# Shaping a nanobody against an Acinetobacter SseB domain protein

The target is an SseB protein N-terminal domain-containing protein from Acinetobacter: MSNLQQLFVQTQENYELIPDFIDQLLASEIYCLATQDKDKNVEFRILETPEGDQAIPFFIELETIQNDIGVDVEYIALNTRQFFEMTKGATLVLNPTSALSKEFQPEEIKAILEIDQIDSNNLSI

The starting nanobody is: QVQLQESGGGLVQPGGSLRLSCAASGSTDGIKRMGWYRQPPGKQREWVATILMDGFIDYADSVKGRFAISRDNAKNTVYLQMNDLKPEDTAVYYCNALKAGPESWGQGTQVTVSS

Co-folded model of the target and the binder:
Amino acid sequence: MSNLQQLFVQTQENYELIPDFIDQLLASEIYCLATQDKDKNVEFRILETPEGDQAIPFFIELETIQNDIGVDVEYIALNTRQFFEMTKGATLVLNPTSALSKEFQPEEIKAILEIDQIDSNNLSI
Amino acid sequence: QVQLQESGGGLVQPGGSLRLSCAASGSTDGIKRMGWYRQPPGKQREWVATILMDGFIDYADSVKGRFAISRDNAKNTVYLQMNDLKPEDTAVYYCNALKAGPESWGQGTQVTVSS
């Protein structure tokens, strides 16, 4: 279990850790079910939510994809910040095959990215 | 050790509907996904639909919009509602579950779509 995954689990009982988890998540590489065509377009696997809406899955650890979905499944690894930017406007779901999963609504993603940009701009002053 | 029991297969006319059921029993805590596969006559087994632990769903393109997977968590039972059935949907349908290690499979139920 990675340090990021351990921190995610800890947020269940220690909500004060959520900002630290988000910061580490944004700095981390994550894994998503996706293909890339010859024109550099990335196509993400899209799941249906229980309500019938769409969501894009992603995973903290490659091992989770391999164990829970399959070893031959196409995936890409990319930085979480880049993934959030590429999927702006979509609902995202972290670790959907695990007992602990997290939906990120589009407005949550937008807020996370706005706060991150503010912190980066302040450092340049 | 998950045991899977399919039911609901049968003979149906094109355009008809069937509902398959798959009851899971045994050590069912921690099932990561359940789903349906089918094996058409003379062909390899192919994926149809999956439902994940948190309730998220995915479908093969060939059945999207016609089939609906659902789960009753209290009964550890997964359903496949099959609408607008076509002759090419004729197959043995298998229920599948993943918990840890190898996937568990049911014995299969025959679906025949014929006029």
């Amino acid at each position: 279990m990675s340090n990021l995954q351990q921190l995610f689990v800890q947020t269940q009982e220690n909500y004060e850790l959520i900002p630290d988890f988000i910061d580490q998540l944004l700095a981390s590489e994550i894994y998503c079910l996706a293909t890339q065509d010859k024109d550099k377009n990335v196509e993400f696997r899209i799941l249906e939510t229980p309500e019938g809406d769409q969501a894009i899955p992603f995973f903290i650890e490659l091992e989770t994809i391999q164990n829970d979905i399959g070893v031959d499944v196409e995936y890409i690894a990319l930085n979480t910040r880049q993934f959030f930017e590429m999927t702006k406007g979509a609902t995202l779901v972290l670790n959907p095959t695990s007992a602990l999963s997290k939906e990120f609504q589009p407005e949550e993603i937008k807020a996370i990215l706005e706060i991150d940009q503010i912190d980066s701009n302040n450092l340049s002053i | 050790q998950v045991q899977l029991q399919e039911s609901g297969g049968g003979l149906v006319q094109p355009g008809g509907s069937l509902r398959l059921s798959c009851a899971a029993s045994g050590s069912t805590d921690g099932i990561k996904r359940m789903g349906w596969y089918r094996q058409p006559p003379g062909k390899q087994r192919e994926w149809v639909a999956t439902i994940l632990m948190d309730g998220f769903i995915d479908y093969a393109d060939s059945v999207k919009g016609r089939f609906a997977i659902s789960r009753d968590n209290a009964k550890n039972t997964v359903y496949l509602q099959m609408n607008d059935l076509k002759p090419e949907d004729t197959a043995v349908y298998y229920c599948n579950a993943l918990k840890a290690g190898p996937e568990s499979w049911g014995q299969g139920t025959q679906v025949t779509v014929s006029s």

The target site combines strand residues (L47, E48, T49, A55, V93, E103), a helical stretch (Q66 to I69) and loops carrying R45, P50, P96 to A99 and S101. Numbering runs sequentially along each chain, without an antibody scheme. All structures and outcomes here are computed predictions, and none comes from an experiment.

## 1. K32D, F56T and D58S

Problem: The starting nanobody has no reliable placement on the target. What do K32D in CDR1 and F56T and D58S in CDR2 do?

Solution: The combination is predicted to be deleterious. This variant cannot be placed reliably either, so contacts offer no explanation.

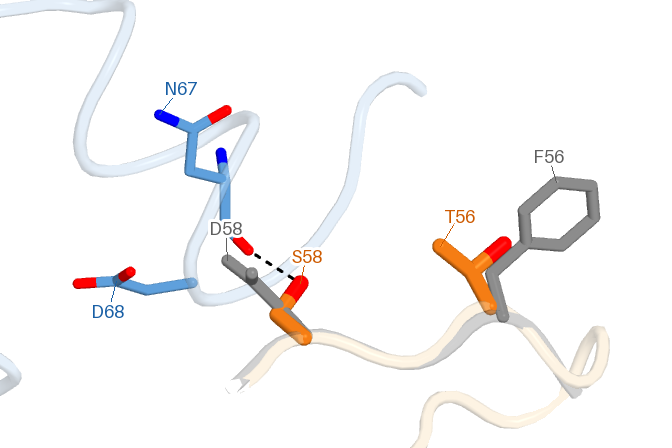
F56T and D58S near target N67 and D68, with the old binder overlaid on the new pose (old side chains gray, new orange, target blue). Dashes in these pictures mark polar contacts in a single prediction; the text goes by what most predictions agree on, which may be fewer bonds.

## 2. K32W

Problem: What if K32W trades a positive charge for a large aromatic ring?

Solution: Binding becomes less likely, by the model, and the pose stays uncertain.

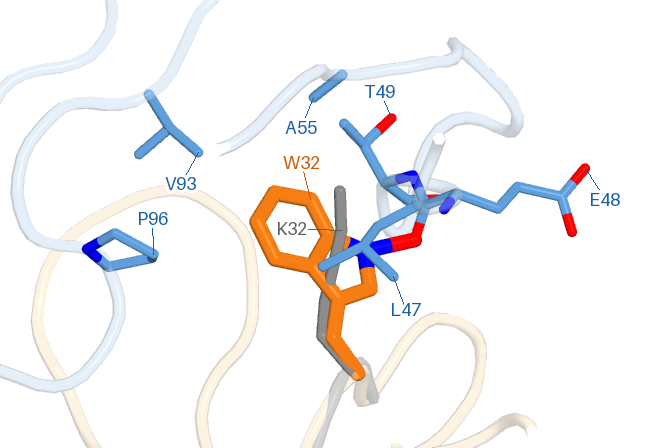
K32W near target L47, V93 and P96, with the old binder overlaid on the new pose.

## 3. R33Y and F56Q

Problem: How does the nanobody fare with R33Y and F56Q?

Solution: The modelled interaction gets weaker. CDR1 gains a ring and CDR2 loses one, but there are no dependable contacts to interpret.

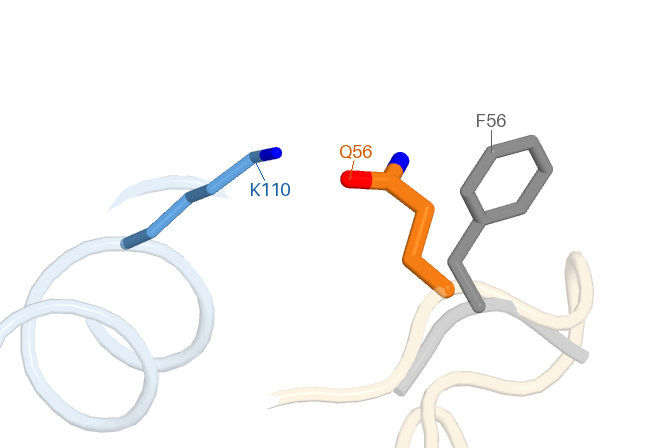
F56Q near target K110, with the old binder superimposed on the new pose.

## 4. K32R, R33L and L52F

Problem: What follows from combining K32R, R33L and L52F?

Solution: The model rates this variant less likely to bind than the start, again without settling on a placement.

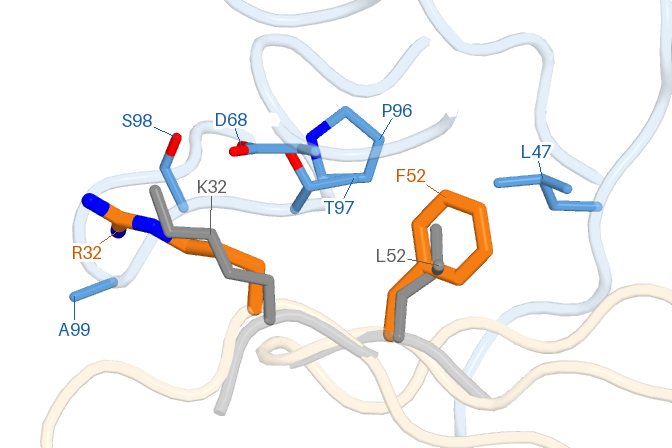
L52F and K32R with target L47, D68, P96 and T97.

## 5. M53W, D54F and F56N

Problem: What happens when M53W, D54F and F56N rearrange the aromatic groups of CDR2?

Solution: The predicted effect is deleterious. The pose remains unresolved, and the start is still the best design so far.

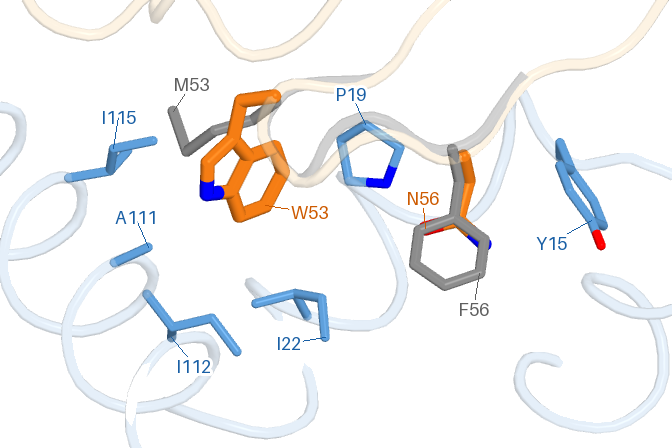
M53W and F56N near target Y15, I22 and I112, with the old binder overlaid on the new pose.

## 6. I57L

Problem: Does it matter if I57L moves a side-chain branch in CDR2?

Solution: The modelled interface improves, and I57L is carried forward. A credible pose appears, with a backbone-to-backbone hydrogen bond between binder L57 and target E48. Since the side chain does not make that bond, leucine may help indirectly, by letting CDR2 lie against the target strand.

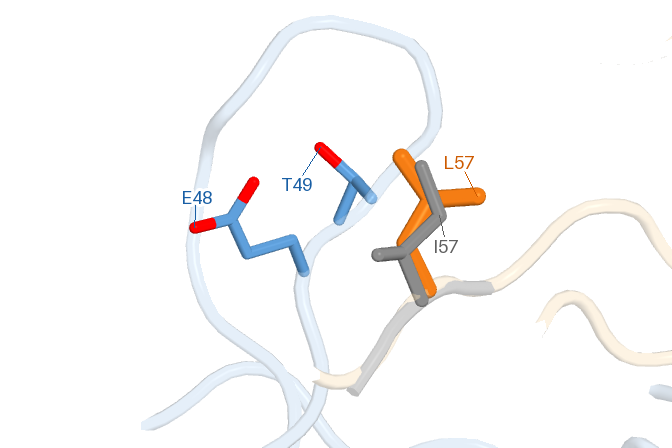
I57L beside target E48 and T49.

## 7. R33T and L52F

Problem: With L57 in place, what do R33T and L52F do?

Solution: The modelled interaction gets much stronger, and both are kept. Binder L52 rests against target P96 and T97, while the larger F52 also reaches L47 and I69, plausibly bridging these hydrophobic surfaces. Binder R33 hydrogen-bonds to the target backbone at D68 and I69, whereas T33 retains the D68 bond. Elsewhere, binder L57 gains contact with target P50, and binder L98 with target I69.

Neither substitution can take sole credit. L52F also appears in the unsuccessful variant 4, so context seems to matter.

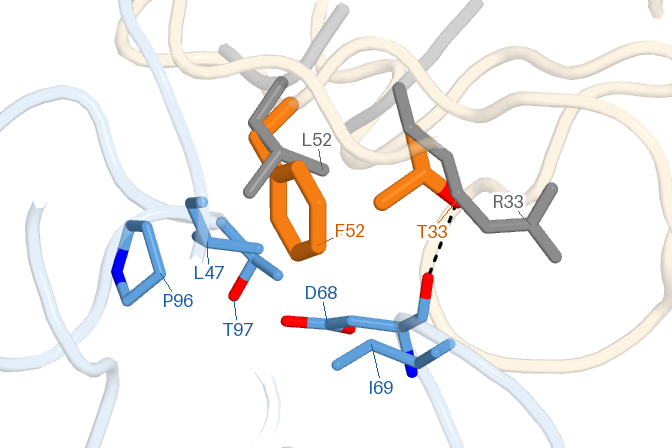
L52F and R33T among target L47, D68, I69, P96 and T97.

## 8. D54K

Problem: How does CDR2 respond to the charge reversal D54K?

Solution: The modelled interface deteriorates. Binder D54 nestles against target P96 and S101, with a main-chain hydrogen bond to P96 and a hydrogen bond to S101. K54 keeps the S101 bond but leaves P96 for A99. Binder F56 also exchanges its contacts with target E48, A55 and E103 for P50 and P96. The short aspartate probably fits this target loop better.

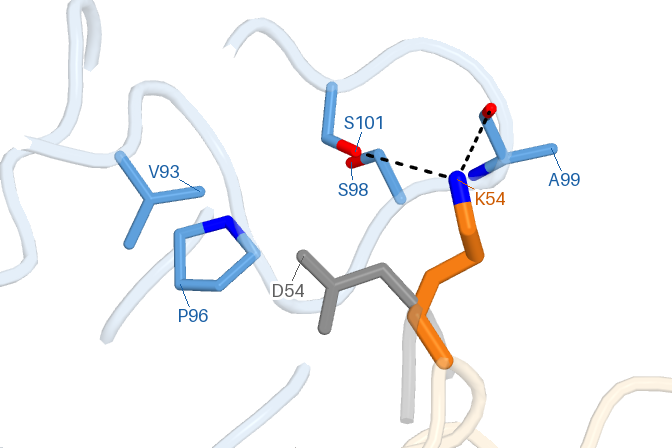
D54K beside target P96, A99 and S101.

## 9. T28V and D54K

Problem: What if D54K comes with T28V in CDR1?

Solution: This pair is predicted to be deleterious. Binder position 28 makes no lasting target contact with either side chain. K54 bonds to the backbone of target A99 and loses both P96 and S101, which again suggests that aspartate suits this spot.

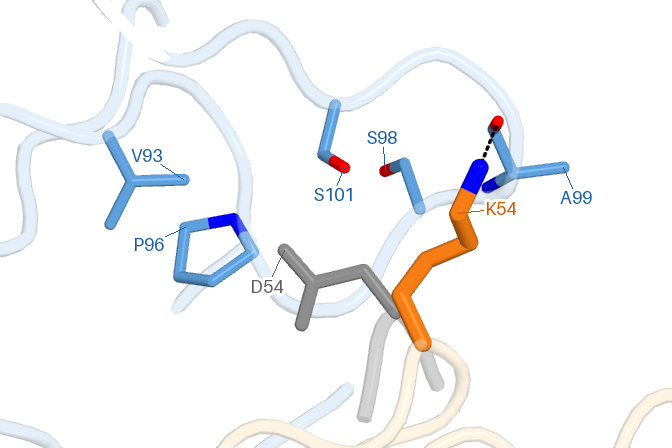
D54K with target P96, S98, A99 and S101.

## 10. G101M

Problem: What does adding a side chain in CDR3 through G101M do?

Solution: Binding becomes far less likely, by the model. Binder G101 only grazes target N67, yet with methionine the nanobody loses its reliable placement. A hydrophobic group may be unwelcome by this polar helix surface, though the contacts cannot establish that.

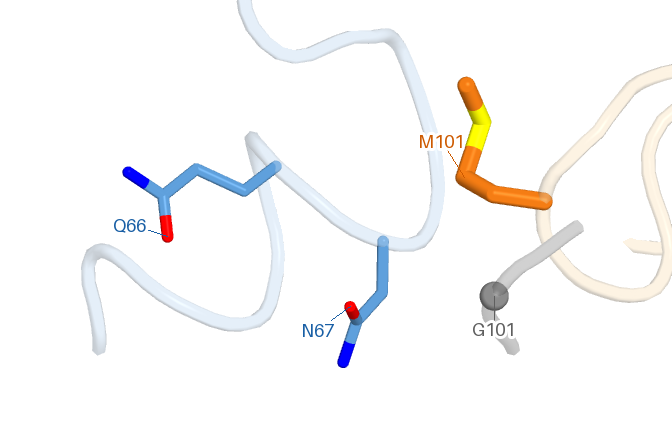
G101M near target Q66 and N67.

## 11. F56L and G101Q

Problem: How do F56L and G101Q fare together?

Solution: The modelled interaction weakens. Binder F56 lies across target L47, E48, T49, A55, V93 and E103. The smaller leucine gives up E48, A55 and E103 while picking up P96. Binder Q101 bonds to the backbone of target Q66, and binder D58 gains contact with target R45. However, binder D54 loses its bond to target S101, and binder L57 leaves target P50. Either substitution could be responsible.

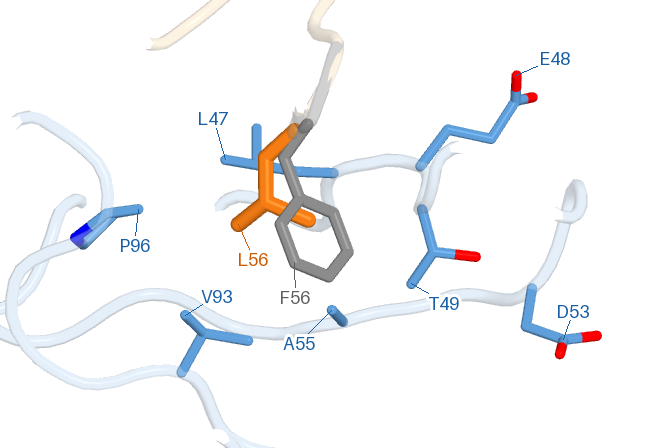
F56L against target L47, T49, V93 and P96.

## 12. M34T, F56Y and L98M

Problem: What comes of changing all three CDRs with M34T, F56Y and L98M?

Solution: The set is predicted to be beneficial, and all three join the best design so far. Binder Y56 preserves the phenylalanine contacts and adds a hydrogen bond to target E103, presumably through its hydroxyl. Binder M98 covers target D68 and I69 as leucine does, position 34 makes no stable contact before or after, and binder K32 gains target T97. The new bond is an appealing explanation, but no variant isolates F56Y.

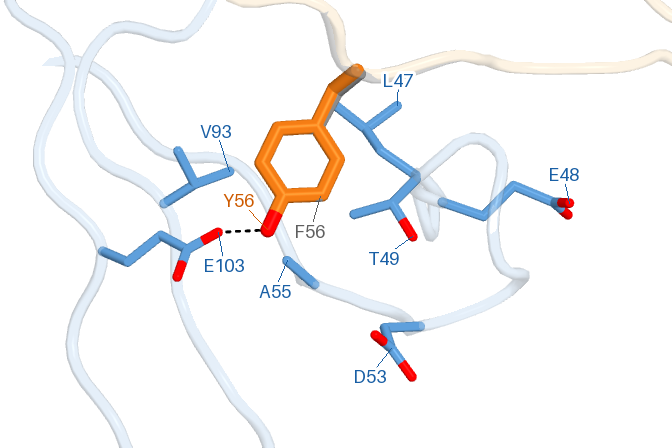
F56Y with target L47, E48, T49, A55, V93 and E103.

## 13. M98Q

Problem: What changes when M98Q makes this CDR3 residue polar?

Solution: The substitution is predicted to be neutral, so M98 stays. Glutamine sits against the same target residues, D68 and I69, suggesting that reach matters more here than hydrophobicity.

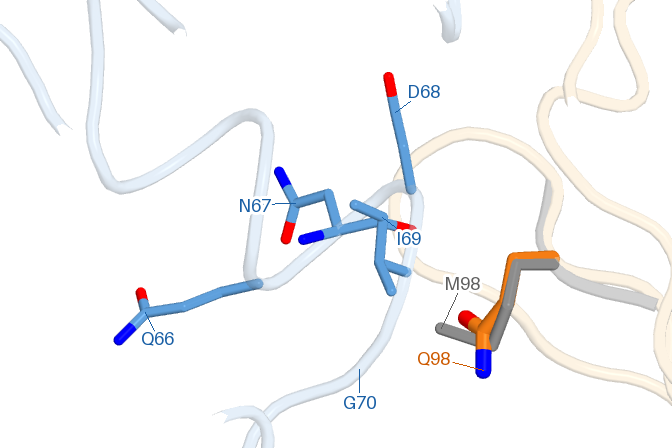
M98Q beside target D68 and I69.

## 14. G101E

Problem: How does CDR3 respond to the negative charge of G101E?

Solution: The modelled interaction is about as strong as before, and glycine stays. In the best design so far, binder G101 shares a backbone hydrogen bond with target N67. E101 merely brushes N67, and binder K32 loses target T97, at no evident cost. Size alone therefore seems unlikely to explain the G101M result, although that variant has a different background.

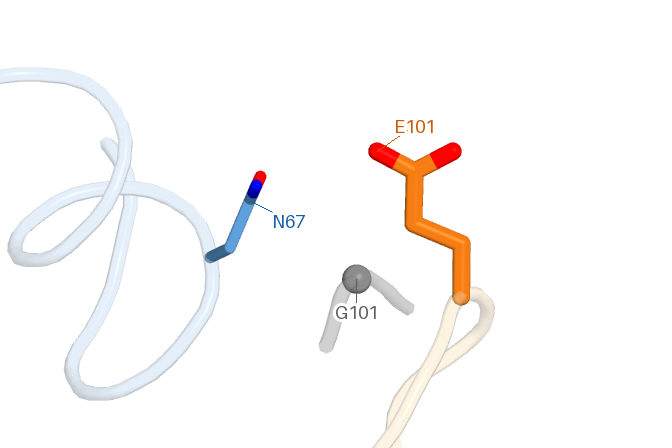
G101E next to target N67.

## 15. T33Y and Y56G

Problem: What if T33Y adds a tyrosine to CDR1 while Y56G removes one from CDR2?

Solution: The modelled interface deteriorates sharply, leaving no trustworthy pose. Glycine cannot fill the surface that binder Y56 covers, and a bulky Y33 may disrupt the bond threonine makes to the backbone of target D68. The two effects cannot be separated.

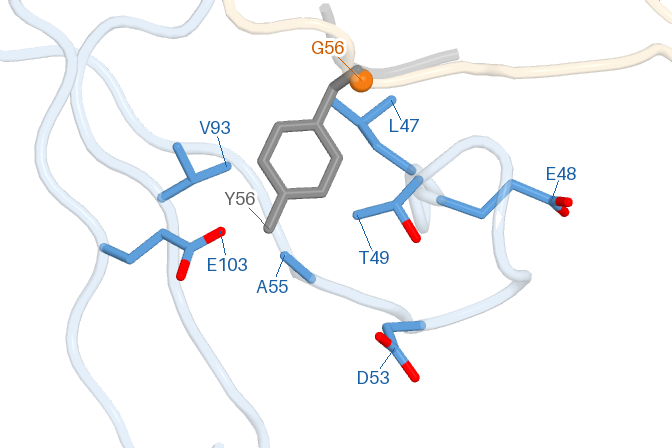
Y56G near target L47, V93 and E103, with the variant overlaid on the earlier design's pose.

## 16. Y56M

Problem: What happens when Y56M replaces the ring with a flexible chain?

Solution: Binding is about equally likely, by the model, and Y56 is retained. Methionine holds on to target L47, E48 and T49 but loses A55, V93 and E103. Apparently neither the ring nor the E103 bond is essential.

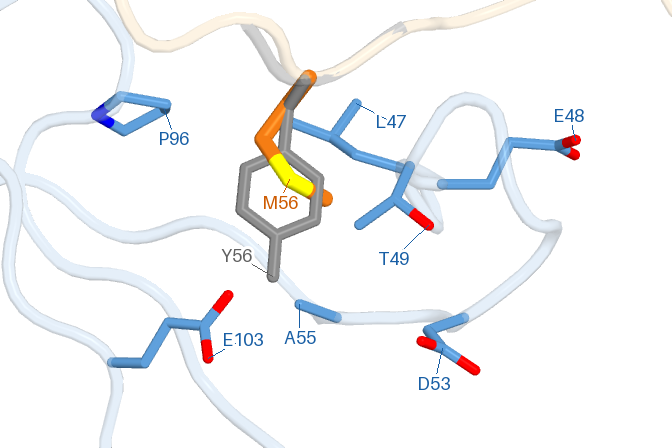
Y56M against target L47, E48 and T49.

## 17. K32Y and Y59N

Problem: What is the effect of pairing K32Y with Y59N?

Solution: The pair is predicted to be strongly deleterious. Binder Y59 makes a backbone hydrogen bond to target R45 and leans on target E48, whereas N59 only skims R45. Binder Y32 keeps target D68 but loses T97, and the bond between binder G101 and target N67 disappears. Those last losses are tolerated in variant 14, so the likelier causes are the missing Y59 contacts or the loss of positive charge beside target D68.

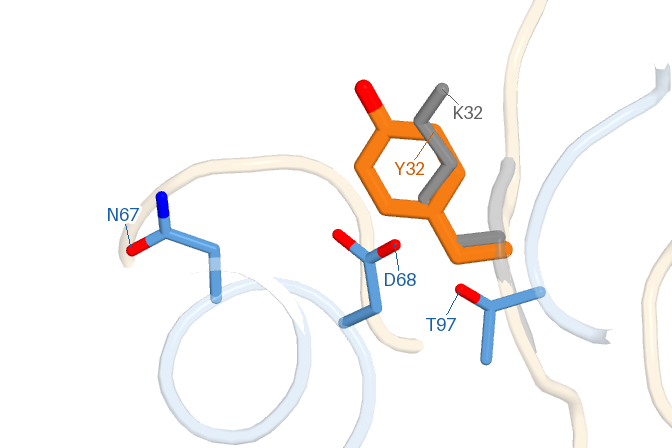
K32Y with target N67, D68 and T97.

## What this target wants from a binder

The best design overall is variant 12, carrying R33T, M34T, L52F, F56Y, I57L and L98M: QVQLQESGGGLVQPGGSLRLSCAASGSTDGIKTTGWYRQPPGKQREWVATIFMDGYLDYADSVKGRFAISRDNAKNTVYLQMNDLKPEDTAVYYCNAMKAGPESWGQGTQVTVSS

Its pose is confidently predicted, and by the model it is far more likely to bind than the start.

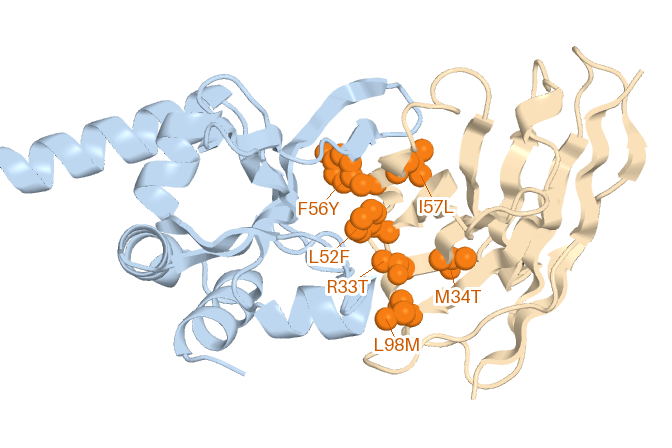
The final complex, with the target pale blue, the binder pale orange and side chains that differ from the start as orange spheres.

The predictions favor an interface centred on CDR2. They prefer leucine at binder position 57, whose backbone pairs with target E48. A large hydrophobic F52 spans target L47, I69, P96 and T97, and tyrosine or methionine at 56 covers the target strand from L47 to T49. Polar contacts surround this core: the short D54 engages target P96 and S101, the acidic D58 forms a salt bridge with target R45, and Y59 meets target R45 and E48.

Along the target helix, the favored binder has lysine at 32, a small polar threonine at 33, methionine or glutamine at 98, and glycine or glutamate at 101.

The predictions argue against lysine at 54 and methionine at 101. They also caution against glycine or leucine at 56, tyrosine at 32 or 33, and asparagine at 59, although that evidence comes only from combined substitutions.